Student: The target is a MoaD family protein from Eubacteriales.

Target sequence: MIEIRLKTILGIVNLVGGLKEQKVYIEQDARVFDLLEILVLKYGHEFKQKIFDDSMEINRGIAMFINGRNIYALDGLKTKLCLGDEFLIFPPVGGG

Starting binder: SEEERELYRGQFERMKEGVERLRTALEENLSPSLAEARERFEELVELMEEFEEGIEAGEATDAAFVRFAELLDDVNDLIEAQ

In silico complex, binder last:
Amino acid sequence: MIEIRLKTILGIVNLVGGLKEQKVYIEQDARVFDLLEILVLKYGHEFKQKIFDDSMEINRGIAMFINGRNIYALDGLKTKLCLGDEFLIFPPVGGG
Amino acid sequence: SEEERELYRGQFERMKEGVERLRTALEENLSPSLAEARERFEELVELMEEFEEGIEAGEATDAAFVRFAELLDDVNDLIEAQ
Repeated sequence: MIEIRLKTILGIVNLVGGLKEQKVYIEQDARVFDLLEILVLKYGHEFKQKIFDDSMEINRGIAMFINGRNIYALDGLKTKLCLGDEFLIFPPVGGG
Repeated sequence: SEEERELYRGQFERMKEGVERLRTALEENLSPSLAEARERFEELVELMEEFEEGIEAGEATDAAFVRFAELLDDVNDLIEAQ
């Protein structure tokens, strides 16, 4: 297991227990999608619907960054996570 | 690149929407208890304007967008604390 720091802001904070920052423990070979699945299992349906549409595609405008870099400048949902990574996720800033 | 510029233009459109929603909320409540929220909101507008100017200059960055989102979150918190 490796430890990562999850950061959330805006309308996702209340869906993850009101915590803007928390430690999450994941498998050593885990990718962004695996982290999202772990969070869905932990926080349930409201979190899932905020992040994924009915087809399990990421909802439009969800922003995700690893150590300040947009994951879509990396490998998107297939981007590997490493020990000590900071993962930031937030919803569209316009409220949509 | 032009593709990056179009991405940032899309982000700017959503930033404008977020700013307008906060502007409306702050105009509807003129309580002195929201003075700090109004001050931070002015900074948020400045960040948005700087981001827009950066798009044309090819200087827009993910870091600038993240700074905006974090300040937006701060303004929301200040309003909700009241």

Tutor: Every structure here is predicted, and each verdict on binding comes from scoring those models rather than from measurement.

Student: The first round makes Arg21→Leu and Asp62→Ser in the binder. Arg21 grazes target Gly94, and Asp62 rests on target Phe65. What happens?

Tutor: Predicted binding is greatly reduced. Leu21 reaches target Val93, and Ser62 hydrogen-bonds to the backbone of target Gly68. But binder Phe65 and Phe68 leave Val93, and binder Leu72 leaves target Leu10, so lost hydrophobic packing probably outweighs the gains.

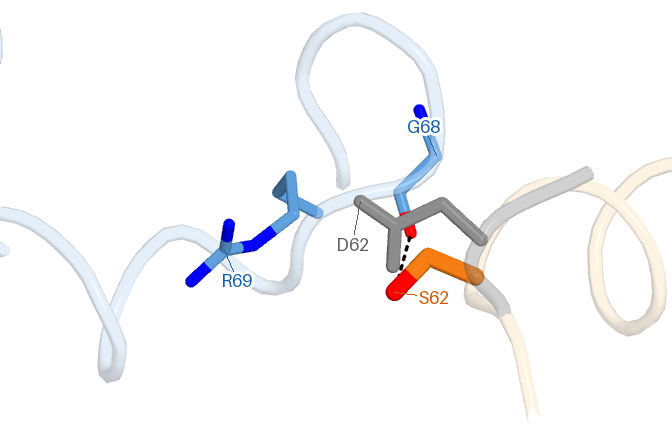
Asp62→Ser near target Gly68 and Arg69, with the old binder overlaid on the new pose; old side chains are gray, new ones orange and target residues blue. These views use one predicted model apiece and draw its polar contacts as dashes; the text counts only contacts that most of the models share.

Student: Next come Glu2→Pro, Leu7→Phe, Arg14→Leu and Ala25→Ile, all in helix 1. Only Arg14 touches the target, brushing Pro92, Val93 and Gly94.

Tutor: This design is superior by the score and becomes the current lead. Phe7 packs against target Gly61, Ile62, Ala63 and Tyr72, and Leu14 against target Pro92, while Pro2 and Ile25 make no steady contact. Binder Tyr8 and Gln11 gain hydrogen bonds to target Asn70 and the Gly61 backbone, respectively, and binder Met15 meets target Val93. Helix 1 seems to become a second binding surface beside helix 3, though no edit can take sole credit.

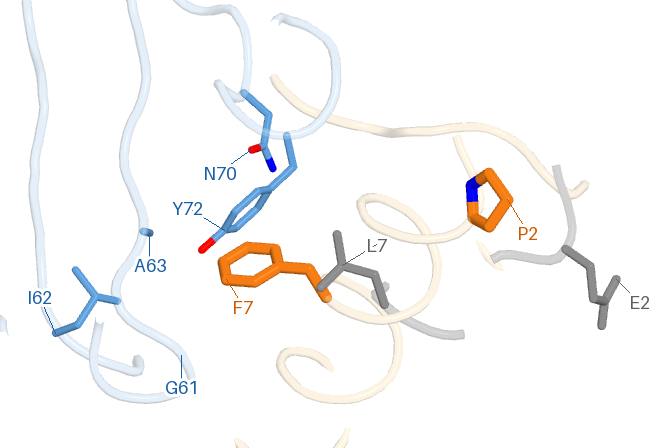
Leu7→Phe and Glu2→Pro with target Gly61, Ala63 and Tyr72, the old binder overlaid on the new pose.

Student: What about Phe7→Tyr with Asp73→Val? Phe7 holds that new patch. Asp73 touches target Ile9 and Leu10, hydrogen-bonds to the Leu10 backbone and forms a salt bridge with target Lys20.

Tutor: Expect a much weaker binder, with no reliable placement on the target. Valine cannot make aspartate's polar bonds, and tyrosine's hydroxyl may fit the patch poorly.

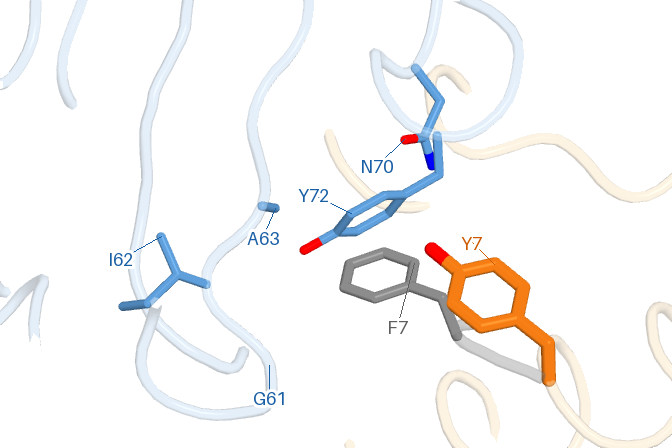
Phe7→Tyr near target Gly61, Ala63 and Tyr72, overlaid on the earlier pose.

Student: And Glu3→Gly, Glu4→Lys, Phe65→Ile and Val66→Tyr? Both glutamates skim target Tyr72, Glu4 also Asn70 and Ala73. Binder Phe65 lies against target Phe65, Phe90 and Val93, and Val66 against target Phe65 and Leu88.

Tutor: They are predicted to diminish binding sharply. Tyr66 adds a hydrogen bond to target Glu86, but Ile65 keeps only Phe90, Gly3 and Lys4 lack steady contacts, and binder Phe7 loses most of its patch. Isoleucine probably cannot span what the ring covers.

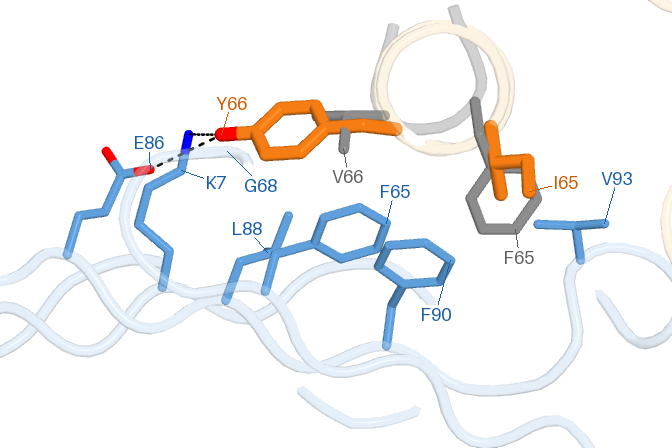
Val66→Tyr and Phe65→Ile with target Phe65, Glu86, Leu88 and Phe90.

Student: Then Glu3→Arg, Asp62→Asn, Phe65→Trp and Ala69→Thr? Glu3 and Phe65 sit as before. In the current lead, Asp62 touches target Phe65 and Asn70 and hydrogen-bonds to the Asn70 backbone, while Ala69 touches target Phe90.

Tutor: The result is far inferior by the score, and its pose is uncertain. Larger residues at binder positions 65 and 69 could crowd target Phe90.

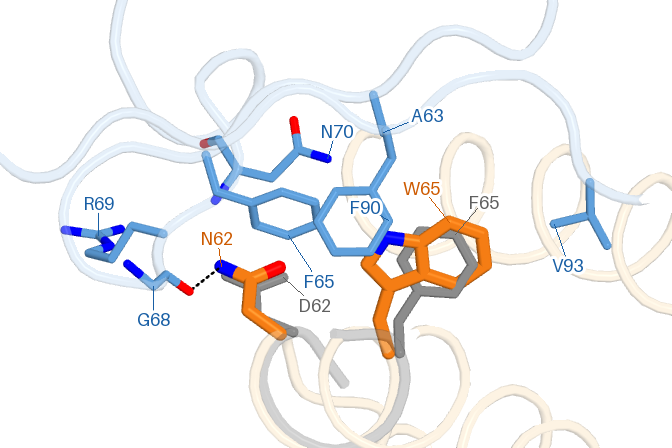
Asp62→Asn and Phe65→Trp near target Phe65, Asn70 and Phe90.

Student: How do Phe7→Arg, Gln11→Tyr, Leu14→Arg and Asp73→Glu fare? The old residues contact the target's Tyr72 patch, Gly61 backbone, Pro92 and Lys20, respectively.

Tutor: Predicted binding falls steeply, and no dependable complex emerges. Putting charges where hydrophobic side chains pack is a plausible cause.

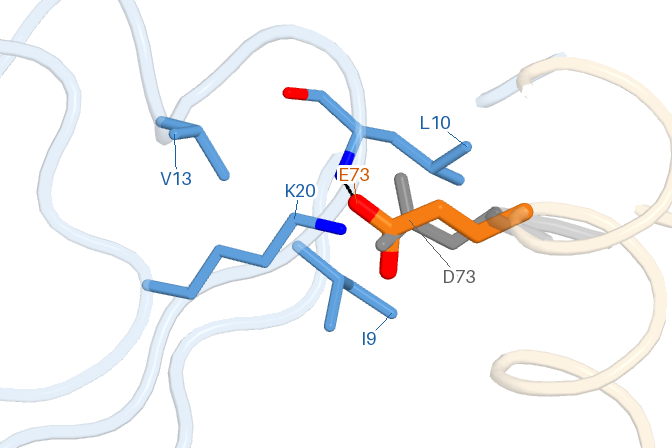
Asp73→Glu near target Ile9, Leu10 and Lys20.

Student: Consider Glu3→Trp, Glu4→Val, Phe65→Met and Asp73→Val. The glutamates make only glancing contact, Phe65 covers target Phe90 and its neighbors, and Asp73 pairs with target Lys20.

Tutor: These are expected to reduce affinity greatly. The model cannot settle on a pose, perhaps because an aromatic ring and a polar anchor disappear together.

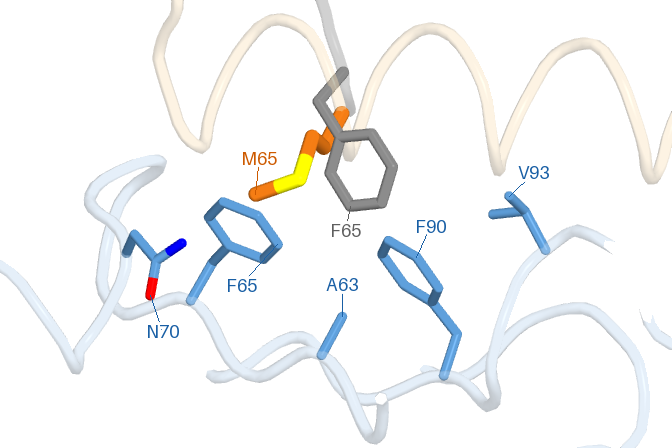
Phe65→Met near target Phe65, Phe90 and Val93, overlaid on the earlier pose.

Student: What of Glu3→Trp, Glu4→Asp, Arg21→Thr and Leu72→Asn? The glutamates skim target Tyr72, Arg21 has no steady partner here, and Leu72 packs against target Leu10 and Val93.

Tutor: That is expected to be a weaker binder. Trp3 lands on target Phe65, Asn70 and Tyr72, while binder Phe7 loses most of its patch, so the rings may compete. Asn72 trades Val93 packing for a hydrogen bond to the target's Gly94 backbone. Binder Asn76 also bonds to the target's Gly95 backbone, evidently without making up the loss.

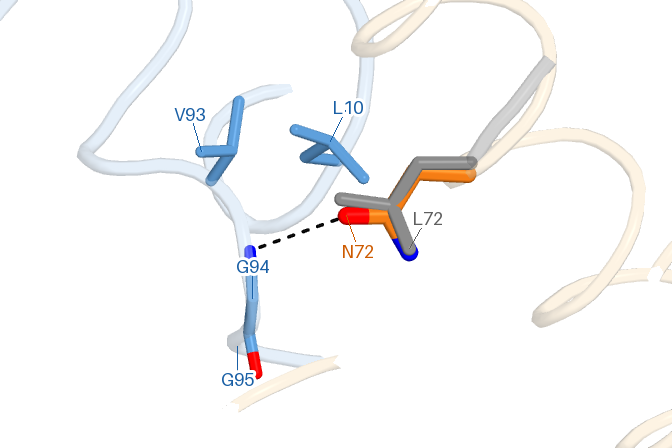
Leu72→Asn with target Leu10, Val93, Gly94 and Gly95.

Student: Suppose the edits are Glu3→Val and Phe7→Met, changing the light touch on target Tyr72 and the ring packed there.

Tutor: Predicted binding is heavily reduced. Val3 has no steady partner, and Met7 touches only target Asn70. Binder Tyr8 and Gln11 lose their hydrogen bonds, and binder Phe65 leaves target Val93. This suggests that the flat ring helps seat helix 1.

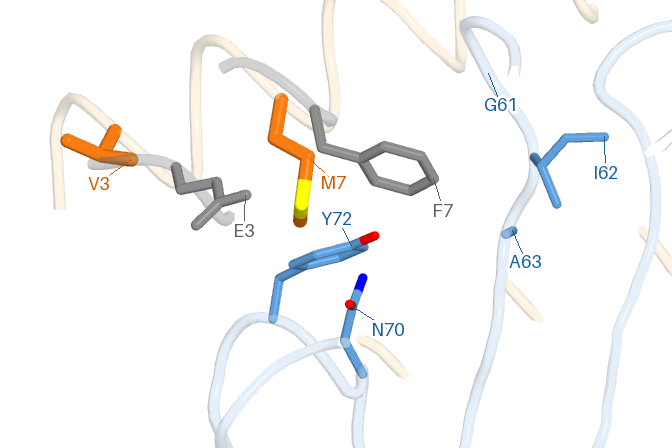
Phe7→Met and Glu3→Val with target Ala63, Asn70 and Tyr72.

Student: Now Glu4→Tyr and Gly10→Glu? Glu4 brushes target Asn70, Tyr72 and Ala73, and Gly10 has no steady contact.

Tutor: The pair is predicted to boost binding, and this becomes the current lead. Tyr4 packs against those same residues, and Glu10 forms a salt bridge with target Arg60. Either could help, and replacing glycine may also steady the helix.

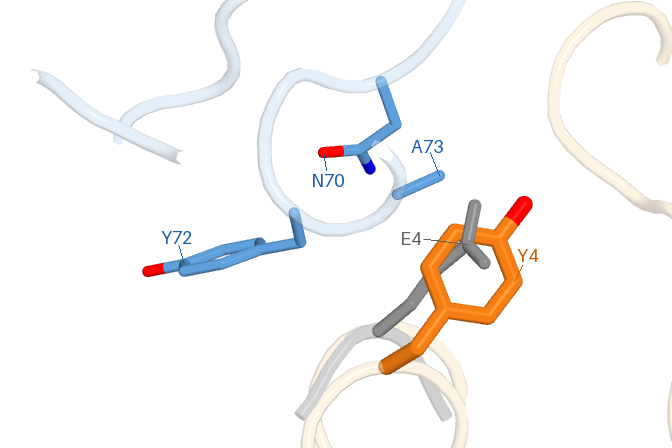
Glu4→Tyr with target Asn70, Tyr72 and Ala73.

Student: Next are Tyr8→Phe, Glu10→Tyr, Val66→Ala and Asp73→Ile. The old residues engage target Asn70, Arg60, Leu88 and Lys20, respectively.

Tutor: This variant is far inferior by the score and has no trustworthy pose. Removing the groups that make hydrogen bonds and salt bridges probably contributes.

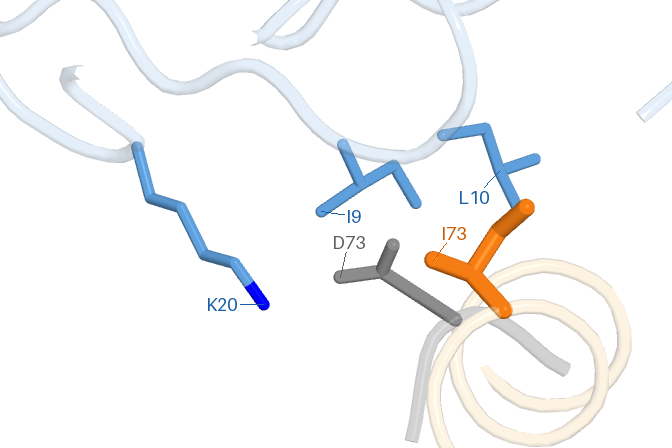
Asp73→Ile near target Ile9, Leu10 and Lys20, overlaid on the earlier pose.

Student: And Phe7→Arg, Asp62→Glu, Ala69→Phe and Asp73→Phe? Those positions currently meet target Tyr72, Asn70, Phe90 and Lys20, in that order.

Tutor: A much weaker binder is expected, with its placement unresolved. Both contacting helices change, so the cause is unclear, though position 69 may lack room for a ring.

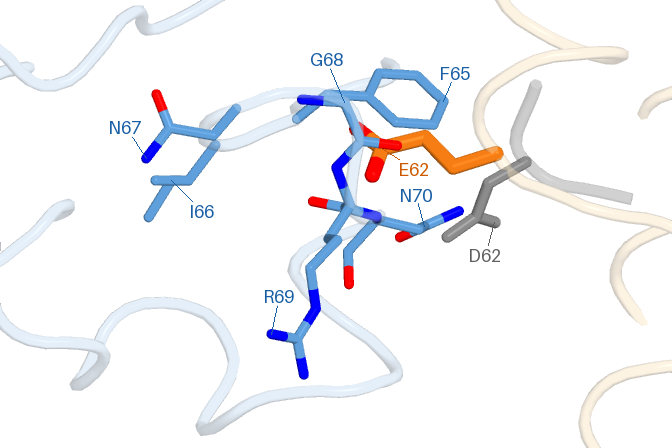
Asp62→Glu near target Phe65, Arg69 and Asn70, overlaid on the earlier pose.

Student: What about Glu10→Gln and Ala69→Ile? Glu10 pairs with target Arg60, and Ala69 sits against target Phe90.

Tutor: Together they are predicted to diminish binding greatly. Neutral Gln10 only grazes Arg60. Ile69 reaches target Ile9, Phe90 and Val93, but its neighbors rearrange: binder Glu70 loses its salt bridge to target Lys7, binder Val66 leaves target Leu88, and binder Leu72 leaves target Leu10. The extra bulk may shift helix 3, although the lost charge could matter too.

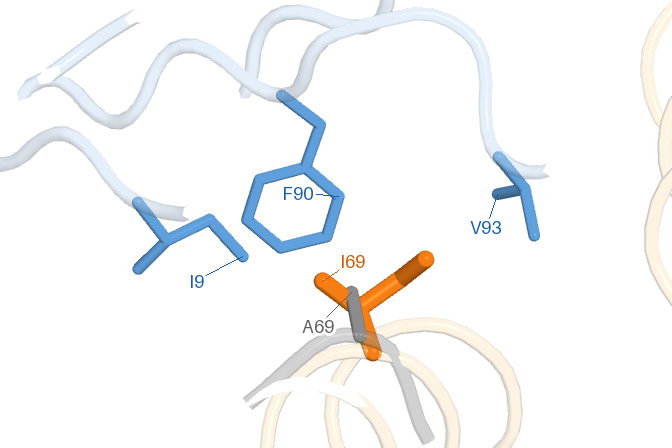
Ala69→Ile with target Ile9, Phe90 and Val93.

Student: Take Glu10→Met, Arg21→His, Asp62→Thr and Phe65→Ser. Arg21 now skims target Gly94 and Gly96, while the others contact target Arg60, Asn70 and Phe90, respectively.

Tutor: Predicted binding drops a long way, leaving no convincing pose. Serine would probably leave the hydrophobic surface around Phe90 uncovered, and methionine cannot form a salt bridge.

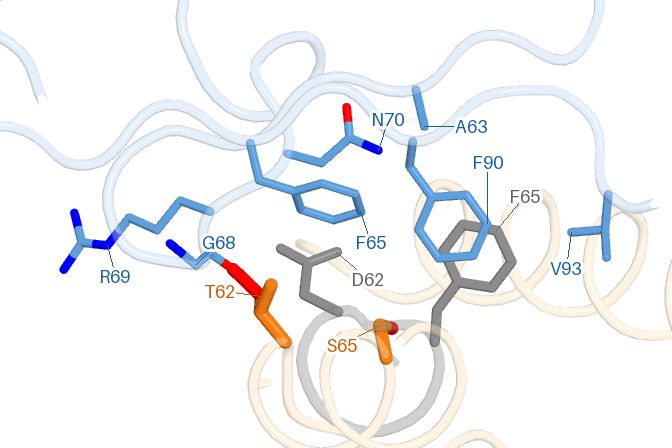
Asp62→Thr and Phe65→Ser near target Phe65, Asn70 and Phe90.

Student: How about Tyr4→Phe, Leu14→His, Ala69→Leu and Glu70→Val? Their present partners include target Tyr72, Pro92, Phe90 and Lys7, in order.

Tutor: The set is expected to reduce affinity severely, and the docking is unreliable. Position 69 grows again and the Lys7 pairing becomes impossible, but neither is isolated as the cause.

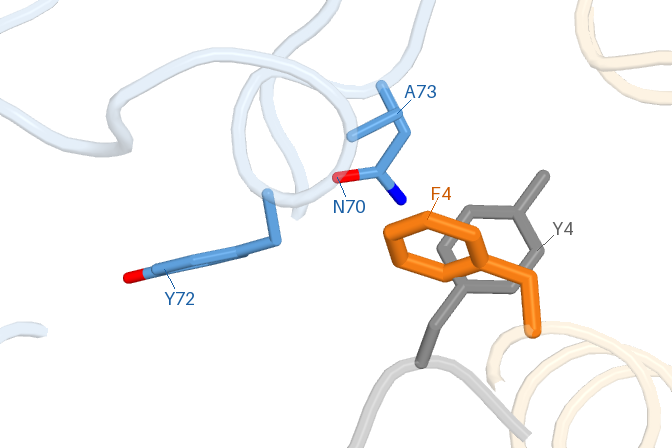
Tyr4→Phe near target Asn70, Tyr72 and Ala73.

Student: Then Phe7→Ile, Leu14→Val, Asp62→Ser and Asp73→Glu? The first pair packs on target Tyr72 and Pro92, and the aspartates bond to target Asn70 and Lys20.

Tutor: By the score it is far inferior, without a credible pose. Smaller hydrophobic residues may fall short of their partners, and glutamate keeps the charge but changes the reach.

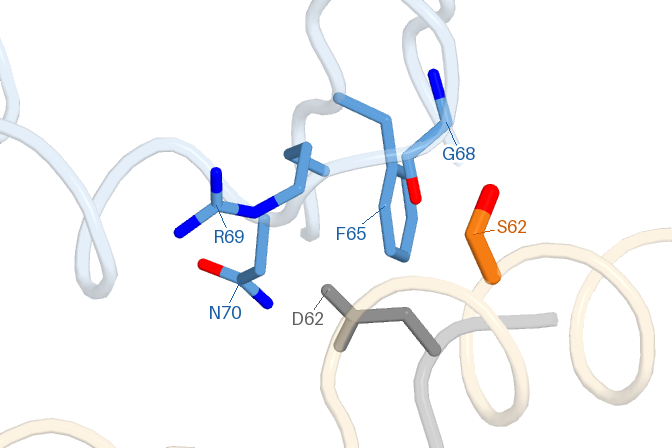
Asp62→Ser near target Phe65, Gly68 and Asn70.

Student: What do Tyr4→Glu and Thr61→Val do? Tyr4 lies on target Asn70, Tyr72 and Ala73, while Thr61, in a loop, has no steady contact.

Tutor: Predicted binding is essentially unchanged, so the current lead stays. Glu4 only brushes those residues, Val61 finds no steady partner, and binder Asp62 loses its packing on Asn70. Tyr4 looks dispensable, which points to Glu10 for the earlier gain, unless Val61 compensates here.

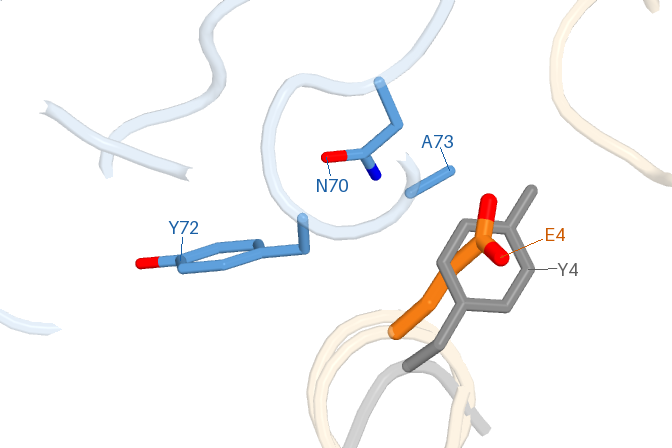
Tyr4→Glu with target Asn70, Tyr72 and Ala73.

Student: And Arg21→Met, Asp62→Thr, Leu72→Tyr and Asp73→Glu? Arg21 skims target Gly94, Leu72 packs on target Leu10 and Val93, and the aspartates hold target Asn70 and Lys20.

Tutor: This is expected to be a far weaker binder, with no well-defined complex. Altering both aspartates may disturb the polar contacts flanking helix 3's hydrophobic face.

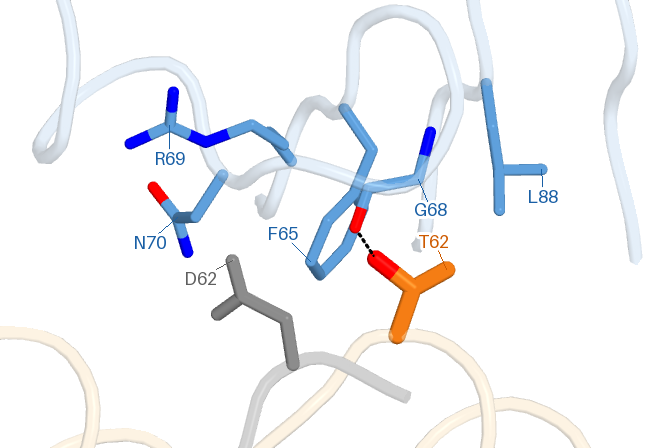
Asp62→Thr near target Phe65, Gly68 and Asn70.

Student: What about Glu3→Ala and Val66→Ile? Glu3 now has no steady contact, and Val66 touches target Phe65 and Leu88.

Tutor: The score is about level, and neither edit is kept. Ala3 grazes target Tyr72, while Ile66 keeps valine's contacts and adds target Gly68. There seems to be room for a slightly larger side chain, with no evident benefit.

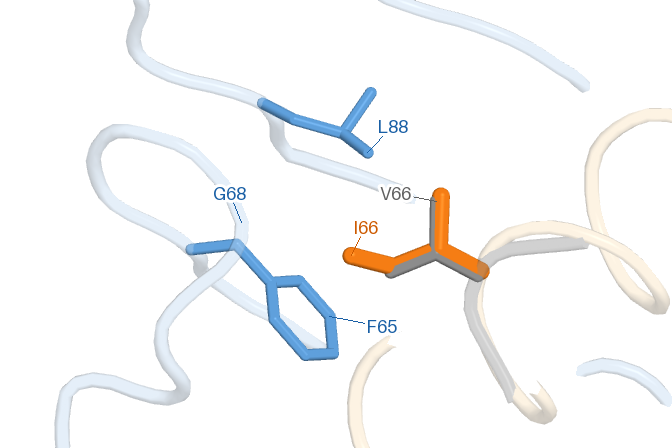
Val66→Ile with target Phe65, Gly68 and Leu88.

Student: Which design comes out best overall?

Tutor: The current lead, carrying Glu2→Pro, Glu4→Tyr, Leu7→Phe, Gly10→Glu, Arg14→Leu and Ala25→Ile. Its predicted binding is improved over the start, and its interface is modelled with confidence.

Final binder: SPEYREFYREQFELMKEGVERLRTILEENLSPSLAEARERFEELVELMEEFEEGIEAGEATDAAFVRFAELLDDVNDLIEAQ

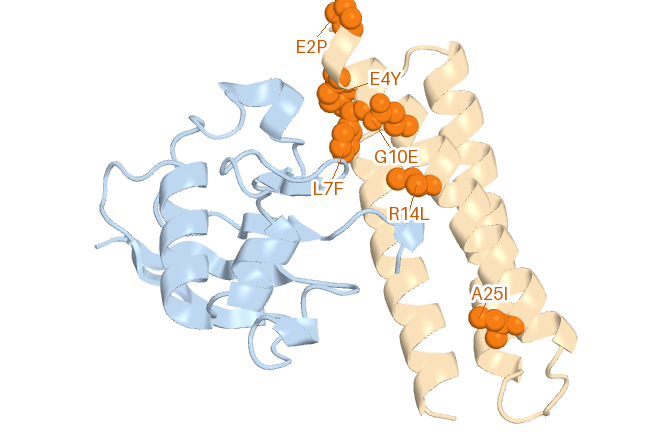
The final complex, with the target pale blue, the binder pale orange and side chains that differ from the start as orange spheres.

Student: So what does this target want from a binder?

Tutor: The predictions favor a hydrophobic center bordered by polar anchors. On binder helix 3, that means Phe65, Phe68, Leu72, a small Ala69 and valine or isoleucine at 66, together covering target Leu10, Phe65, Leu88, Phe90 and Val93. Around them, binder Asp62 bonds to the target's Asn70 backbone, Glu70 pairs with target Lys7, and Asp73 and Asp77 pair with target Lys20.

On helix 1, they favor Phe7 against target Gly61, Ala63 and Tyr72, hydrophobic Leu14 and Met15 on target Pro92 and Val93, hydrogen bonds from Tyr8 and Gln11, and an acidic residue at 10 facing target Arg60. Binder positions 3, 4 and 61 tolerate some change.

Most edits come in groups, so individual blame is tentative. Still, the predictions favor avoiding extra bulk at binder position 69, replacements for Phe7, Phe65, Asp62 or Asp73, and new contacts that come at the cost of existing hydrophobic packing.